# Designing a minibinder against a Verrucomicrobiota histidine kinase

The target is a histidine kinase from Verrucomicrobiota, possibly just one domain of it.

Target sequence: MDLTRILDKRILLADDEPGVREAISMLLTVDGHTVTGAANGREALHLFQAEHFDVVITDFAMPEMKGNELAAAIRRLAPTQPIIMITAYPNSLIGADNPVDQVLTKPFRLDDLRQAIAGVLDPYRAQ

Starting minibinder: MERTLEERYRRVRRLFRRILRAAIILMEIDPDDVDEDEAVDEALRLYMENNFGYDPDDPEGLAAFLENHADNIDESAASRIFENILERRQRARQ

Here is the predicted structure of the unmutated complex.
């Protein structure tokens, strides 16, 4: 058992691709997490305001509201909310306009997802 | 009250197939390159052998596995097995 394994968290998952959203949700439930899915940033923000989440995971490339815009909106509402950005294009995040705690590059494995979650929930996390 | 061994086997295979499909998507593997039944067969053999030492070629081993472990599959271990199978097969296609 990996000592960094985090269990039983409430997770908001924003990704506009249904197959990817389902696959990530499946991996998250391996560790007992409760996953609430959103197909776009506007839906994700609505859900965020209606419920408590331990971690927000968002894809970058979403219609209407991109993942960095969602993260910025969440930061204004909850400055310490742990946020993970998933992207195939990490270079698109160069600069200080992406207020997320961790970036997870596609493609990834279950253990990569676990490390990202442990990282954003670690009280000593590096910035 | 008790599930039959056949029902337990089918449930385990459905779980393994779900984990396989998630791995295929997240590792960005073409699903047409994967024989799902063959991959599930291989993963189940490895899971039984690696985690519990059951002989995958012994029908009594499969029955014992299903009786003792079918309701408590370590999905993390199964996911790692599939990720390794898929990575190996991707390398072999080069």
């Amino acid at each position: 058992m990996d000592l960094t394994r985090i269990l039983d968290k409430r997770i908001l998952l924003a990704d506009d691709e249904p197959g990817v959203r389902e696959a990530i949700s499946m991996l998250l439930t391996v560790d007992g997490h409760t996953v609430t899915g959103a197909a776009n940033g506007r839906e994700a923000l609505h859900l965020f305001q209606a419920e408590h989440f331990d971690v927000v995971i968002t894809d970058f490339a979403m219609p209407e509201m991109k993942g960095n815009e969602l993260a910025a909106a969440i930061r204004r509402l909850a400055p310490t909310q742990p946020i993970i950005m998933i992207t195939a294009y990490p270079n698109s995040l160069i600069g200080a306009d992406n207020p997320v705690d961790q970036v997870l590059t596609k493609p990834f494995r279950l253990d990569d997802l676990r490390q990202a979650i442990a990282g954003v929930l670690d009280p000593y996390r590096a910035q | 009250m008790e599930r039959t061994l056949e029902e337990r086997y089918r449930r385990v295979r459905r779980l393994f197939r779900r984990i396989l499909r998630a791995a295929i998507i997240l590792m960005e593997i073409d699903p047409d390159d994967v024989d799902e039944d063959e991959a599930v067969d291989e993963a189940l053999r490895l899971y039984m052998e690696n985690n519990f030492g059951y002989d995958p070629d012994d029908p009594e081993g499969l029955a014992a596995f299903l009786e003792n472990h079918a309701d408590n599959i370590d999905e993390s271990a199964a996911s790692r097995i599939f990720e390794n199978i898929l990575e190996r097969r991707q390398r072999a296609r080069q």

All the structures and effects described here come from computational prediction, not from measurement.

## Helices 1 and 4 of the binder

Trial 1 makes the edit Met27→Thr in helix 1 of the starting design, and is predicted to diminish binding sharply. In the parent, the best design so far, Met27 only grazes the target's Pro107 and Phe108, yet with threonine there is no reliable bound model. Such light contact hardly explains the loss, though a short, β-branched side chain may support the end of the helix poorly.

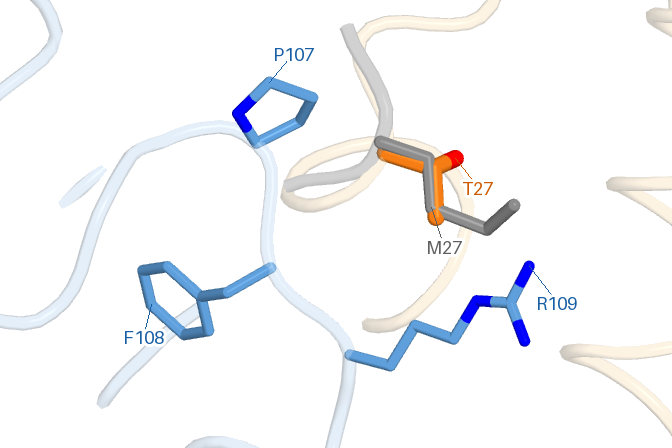
Met27→Thr beside the target's Pro107, Phe108 and Arg109, with the old side chain in gray, the new one in orange and target residues in blue. Here and below, any dashes link polar atoms that lie close in one sampled model; the description keeps to bonds found in a majority of the models.

Trial 2 combines Arg18→Met, Ala22→Glu, Glu75→Asp and Glu83→Pro, and is computed to be highly unfavorable. The parent's Arg18 and Ala22 rest on the target's Met26, its Glu75 lies against Val30, and its Glu83 binds Arg109 and the backbone of Leu110. The variant cannot be placed with confidence. A proline inside helix 4 and a charge at snug position 22 are both plausible culprits.

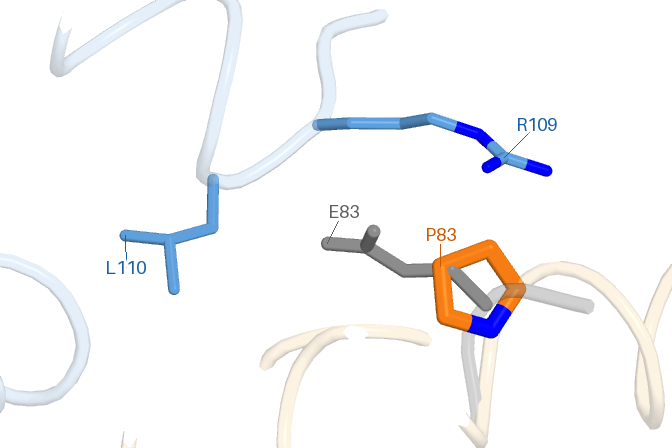
Glu83→Pro near the target's Arg109 and Leu110, with the variant laid onto the parent's pose.

Trial 3, with Glu75→Pro, Ser76→Gly, Asn84→Asp and Arg88→Glu, is expected to enhance affinity. Pro75 keeps the contact with the target's Val30 and sits at the start of helix 4, where proline is easily accommodated. Gly76 gives up a hydrogen bond to the target's Arg114, but the binder's Ser79 now makes one and also packs against Leu110. Asp84 turns a hydrogen bond with the target's Arg109 into a salt bridge, while position 88 makes no lasting contact either way. Better charge pairing may contribute, though no edit is tested alone. This variant becomes the parent.

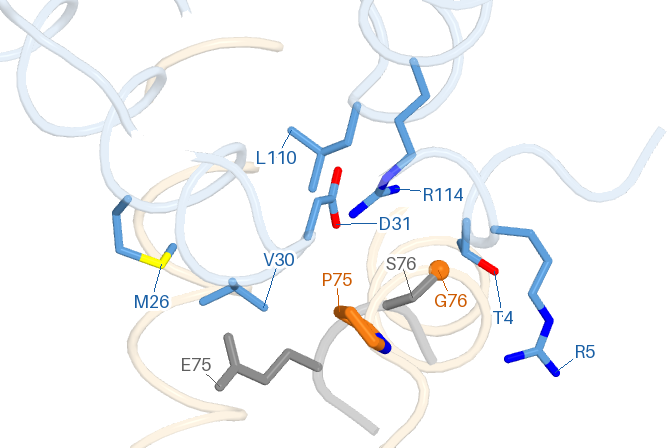
Glu75→Pro and Ser76→Gly, with target residues including Val30, Leu110 and Arg114.

## Helix 1 and the target's nonpolar patch

In trial 4, Ala22→Leu is expected to hurt badly. Alanine packs on the target's Ala23, and leucine reaches further, to Ile24 and Leu27. But the binder's Ile25 and Leu26 both come off the target's Ala23, and Leu26 also leaves Ile24. The larger side chain seems to wedge its neighbors away from the surface.

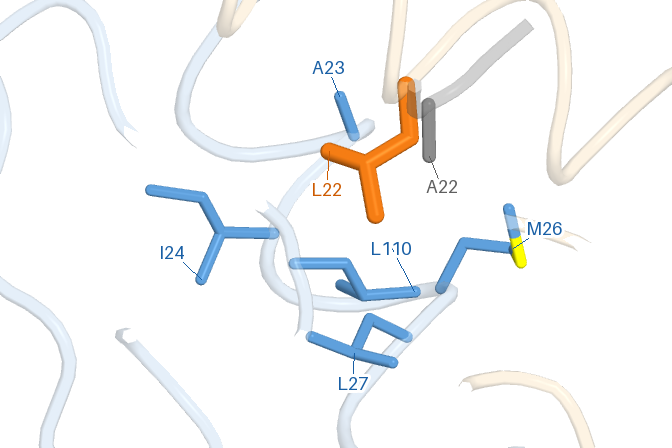
Ala22→Leu among the target's Ala23, Ile24, Met26 and Leu27.

Trial 5 brings Leu26→Phe, Met27→Ala and Ser79→Asp, which together are predicted to be very harmful. The parent's Leu26 nestles among the target's Ala23, Ile24, Phe108 and Leu110, and forms a backbone hydrogen bond with Phe108. Phenylalanine loses that bond and the Leu110 contact, Ala27 falls out of touch with the target, and Asp79 turns from Arg114 to Arg109 as the binder shifts. The ring may be too bulky, but the loss of Met27 could be enough by itself.

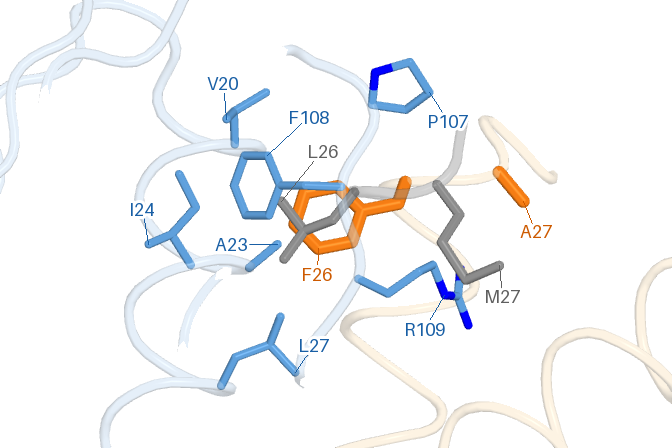
Leu26→Phe and Met27→Ala, with target residues including Ala23, Ile24, Leu27 and Phe108.

Trial 6 tries Ala23→Glu, Leu26→Met and Glu28→Asp, a set predicted to be harmless but no improvement. The binder's new methionine leaves the target's Ala23 and Ile24 for Leu27 and Arg109, while keeping Phe108, Leu110 and the backbone hydrogen bond. Glu23 only brushes the target's Leu110, where alanine packed, and Asp28 slips off Pro107. A flexible, nonpolar side chain can apparently stand in for leucine at position 26. The parent is retained.

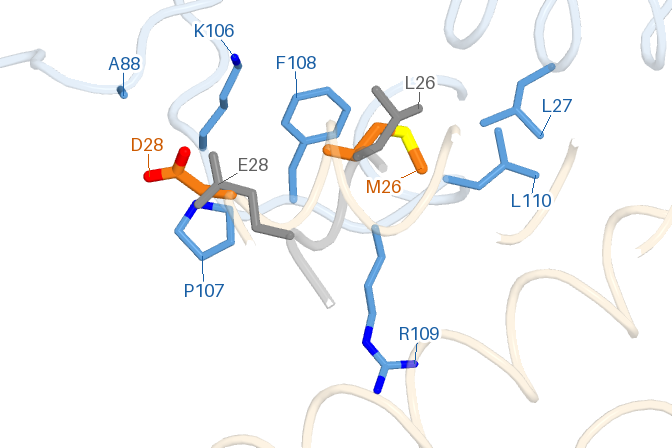
Leu26→Met and Glu28→Asp, with target residues including Leu27, Pro107, Phe108 and Leu110.

The edits of trial 7, Leu15→Ala, Ala23→Gly and Glu87→Gln, are expected to reduce affinity. Ala15 no longer reaches the target's Val30, Gly23 scarcely meets Leu110, and Gln87 offers Arg109 a hydrogen bond in place of a salt bridge. The first two contacts also fade in trial 6 at no net cost, so the lost charge or glycine's loosening of the helix may matter more.

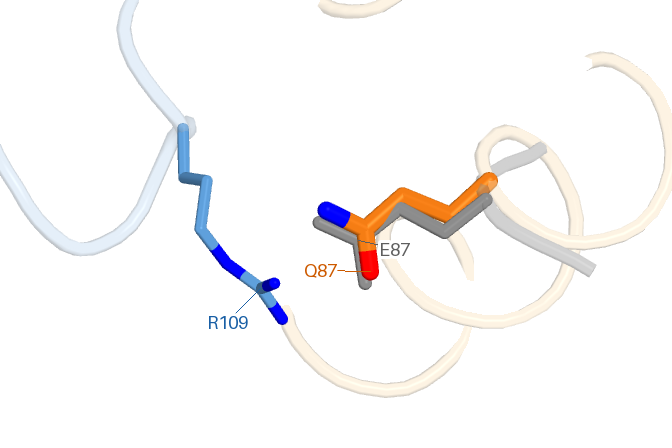
Glu87→Gln beside the target's Arg109.

Trial 8 makes only Met27→Gly, which is computed to be strongly unfavorable. The parent's methionine skims the target's Pro107, Phe108 and Arg109, and without it no trustworthy complex emerges. As with threonine, the contacts do not account for the effect. Methionine may shape the end of helix 1 so that the binder's Leu26 can meet the target's backbone.

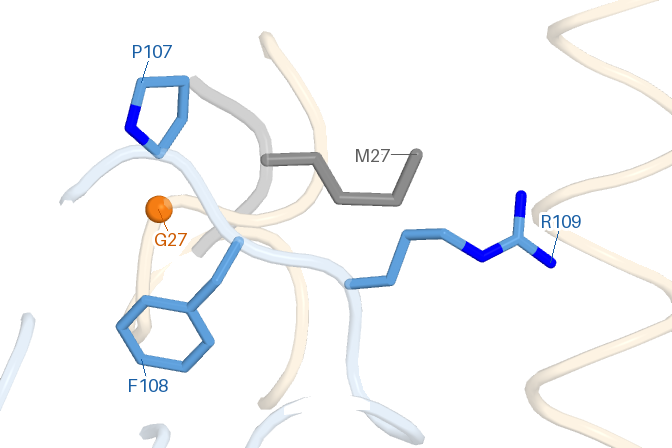
Met27→Gly, laid onto the parent's pose, near the target's Pro107, Phe108 and Arg109.

In trial 9, Leu20→Ala is predicted to boost binding. Neither side chain holds a contact with the target, and the only gain is that the binder's neighboring Ile19 now packs on the target's Val30. The effect is presumably indirect, perhaps a small resettling of helix 1. Ala20 is carried forward in the new parent.

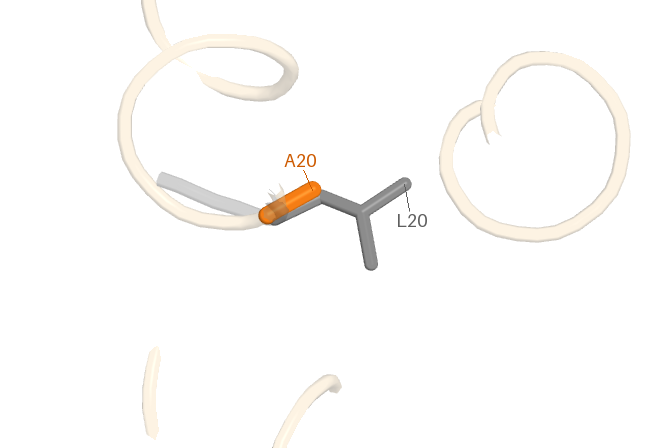
Leu20→Ala, with no target residue close enough to be drawn.

Trial 10 joins Ala23→Arg, Leu26→Gln, Glu28→Phe and Asp74→Leu, and is expected to reduce affinity greatly. In the parent, the first three positions cover the target's Leu110, Phe108 and Pro107, while Asp74 just approaches Thr4. No dependable pose remains. Putting a polar amide into the greasy site that accepts leucine or methionine is a likely cost, but the other edits may share the blame.

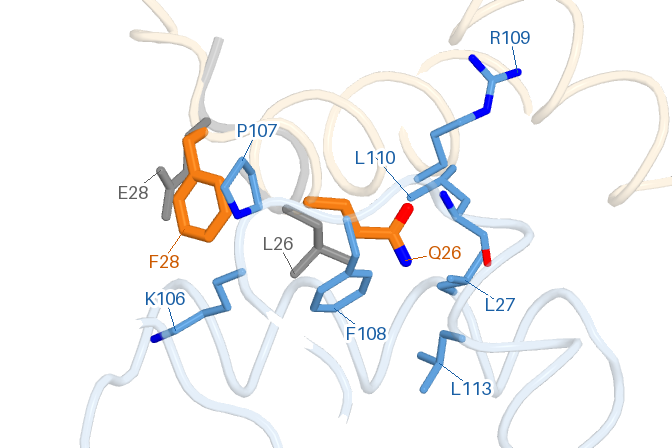
Leu26→Gln and Glu28→Phe, laid onto the parent's pose, with target residues including Pro107, Phe108 and Leu110.

## Helix 4 and the charged surface around the target's Arg109

Trial 11 introduces Ile25→Gln, Asp74→Asn and Glu83→Asp, and is computed to be favorable. Gln25 keeps isoleucine's contacts with the target's Val20 and Ala23 and adds Gly19. Asn74 donates a hydrogen bond to the target's Asp2, which a second aspartate would tend to repel. Asp83 preserves the salt bridge to Arg109 and the hydrogen bonds to the backbone of Leu110 and Asp111, and now also packs on Leu110. Its shorter side chain may draw helix 4 closer while capping the start of that target helix. All three edits pass into the new parent.

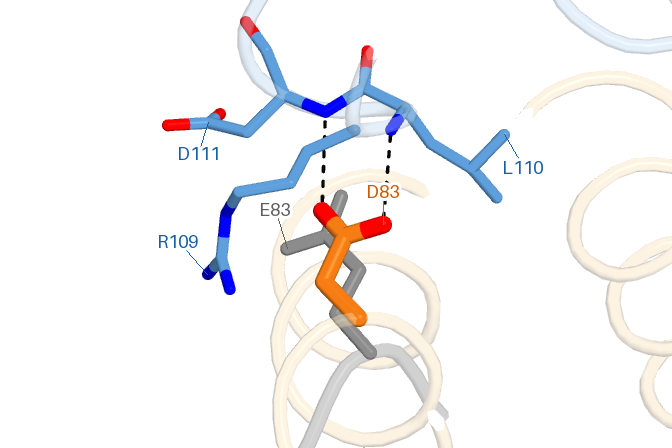
Glu83→Asp against the target's Arg109, Leu110 and Asp111.

Trial 12, comprising Asn74→Asp, Arg80→Glu and Asp83→Glu, is predicted to diminish binding severely. Asp74 trades the target's Asp2 for salt bridges with Arg5 and Arg114. Glu80 forfeits arginine's salt bridge with the target's Asp111, and Glu83 loses its hold on that residue's backbone. Across the interface, the binder's Leu26 loses Leu110 and its hydrogen bond to Phe108. The new ion pairs apparently cannot make up for this disruption.

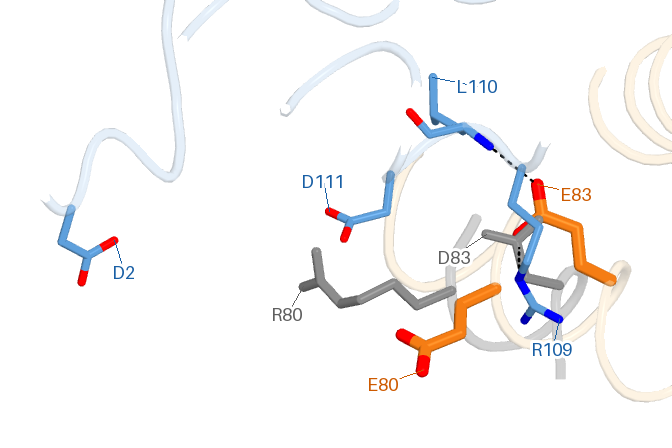
Asp83→Glu and Arg80→Glu, with the target's Asp2, Arg109, Leu110 and Asp111.

With Gln25→Val, Met27→Gly, Ser79→Ala and Arg80→Glu, trial 13 is expected to hurt considerably. Val25 loses the target's Gly19, Gly27 gives up the packing that methionine now makes on Arg109, and Ala79 cannot hydrogen-bond to Arg114. Glu80 pairs with Arg114 instead of Asp111, and the binder slides, breaking the salt bridge between its Asp83 and the target's Arg109. Since Met27→Gly is so damaging alone in trial 8, little can be concluded about the other edits.

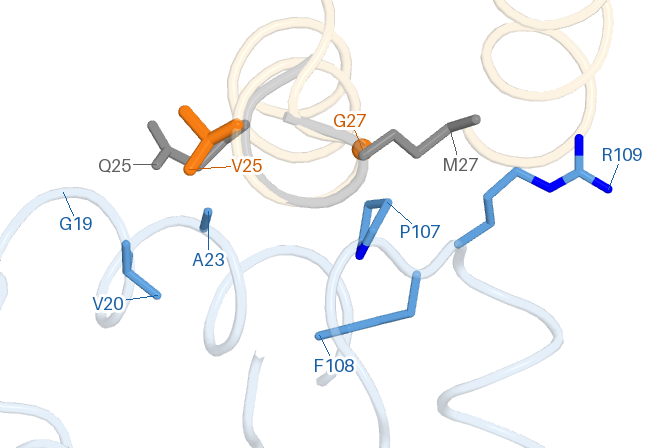
Gln25→Val and Met27→Gly, with target residues including Gly19, Val20, Ala23 and Arg109.

Trial 14 makes Glu60→Ala, Asn74→Asp and Asp83→Glu, and is predicted to be markedly harmful. Position 60, in helix 3, stays clear of the target. Asp74 again abandons the target's Asp2 and pairs with Arg114, which the binder's Ser79 releases. Glu83 keeps Arg109 but loses the Asp111 backbone and the packing on Leu110, and the binder's Ala23 and Leu26 also leave Leu110. The echo of trial 12, with Arg80 intact, suggests that Asn74, Asp83 or both help seat this parent, although earlier designs manage without them.

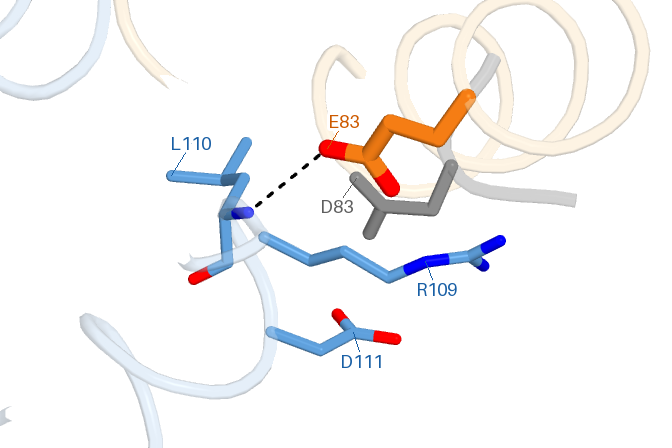
Asp83→Glu beside the target's Arg109, Leu110 and Asp111.

## The rim near the target's Pro107 and Met26

In trial 15, Glu28→Lys, Arg80→Leu and Asp84→Leu are computed to be very unfavorable. Lys28 moves from the target's Pro107 to Ala88, and neither leucine finds a steady partner, so the salt bridges to Asp111 and Arg109 disappear. The binder shifts, and its Arg18 leaves the target's Met26 for Glu22. Nonpolar side chains seem a poor match for the charged surface facing helix 4.

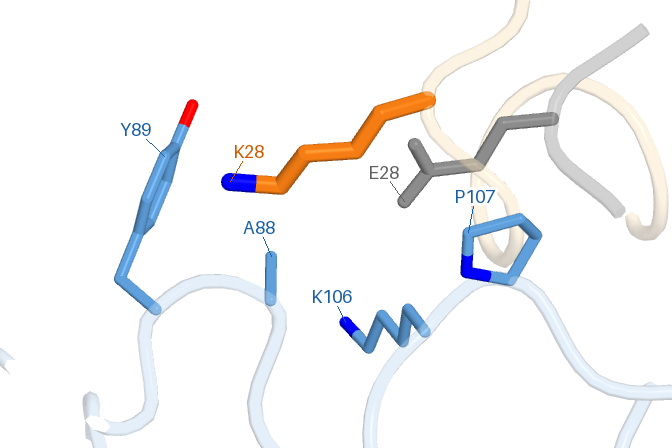
Glu28→Lys near the target's Ala88, Tyr89, Lys106 and Pro107.

Trial 16 combines Arg18→Val, Met27→Pro, Ser79→Ala and Arg80→Glu, and is expected to reduce affinity drastically. In the parent these positions engage the target's Met26, Arg109, Arg114 and Asp111, respectively, but the variant yields no convincing complex. Proline could distort the end of helix 1, and Glu80 would put like charges together at the target's Asp111. Their separate costs are unknown.

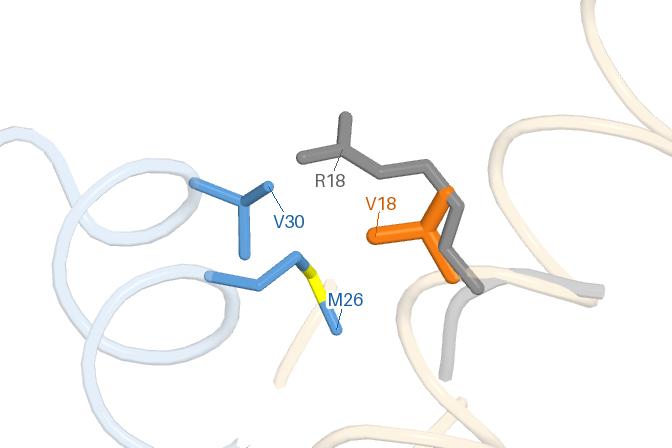
Arg18→Val, laid onto the parent's pose, near the target's Met26 and Val30.

## What the target wants from a binder

The best design is the one from trial 11, carrying Leu20→Ala, Ile25→Gln, Asp74→Asn, Glu75→Pro, Ser76→Gly, Glu83→Asp, Asn84→Asp and Arg88→Glu. Its interface is modelled with confidence, and it is predicted to bind far better than the starting design.

Final minibinder: MERTLEERYRRVRRLFRRIARAAIQLMEIDPDDVDEDEAVDEALRLYMENNFGYDPDDPEGLAAFLENHADNINPGAASRIFDDILEERQRARQ

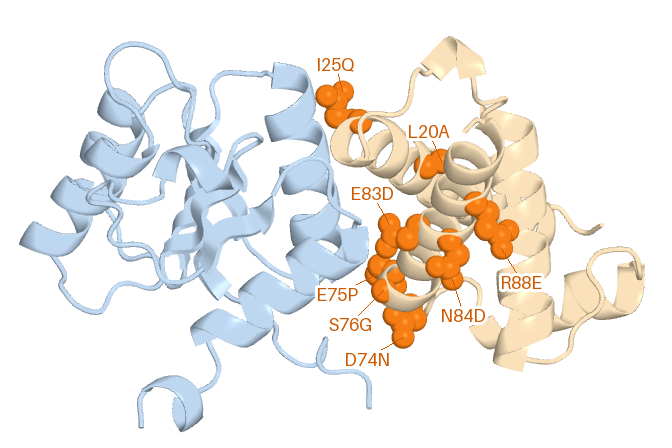
The whole final complex, with the target in pale blue, the binder in pale orange and side chains that differ from the start as orange spheres.

On helix 1, the predictions favor a close fit to the target's nonpolar patch. The binder's position 26 suits leucine, or perhaps methionine, packed by the target's Phe108 and Leu110 and hydrogen-bonded to the Phe108 backbone. Position 22 does best small, glutamine fits at 25, and methionine is preferred at 27 despite its modest contacts. Alanine beats leucine at 20, away from the interface.

Along helix 4, they favor matched charges: the binder's Asp83, Asp84 and Glu87 around the target's Arg109, and its Arg80 against Asp111. The binder's Ser79 bonds to the target's Arg114, Asn74 to Asp2, and Pro75 rests on Val30. These preferences come from combined edits, so they are less certain individually.

The predictions argue most directly against enlarging Ala22 or shrinking Met27. More tentatively, they disfavor an aromatic or polar residue at 26, proline inside a helix, and removing the charges on helix 4, even when new salt bridges appear elsewhere.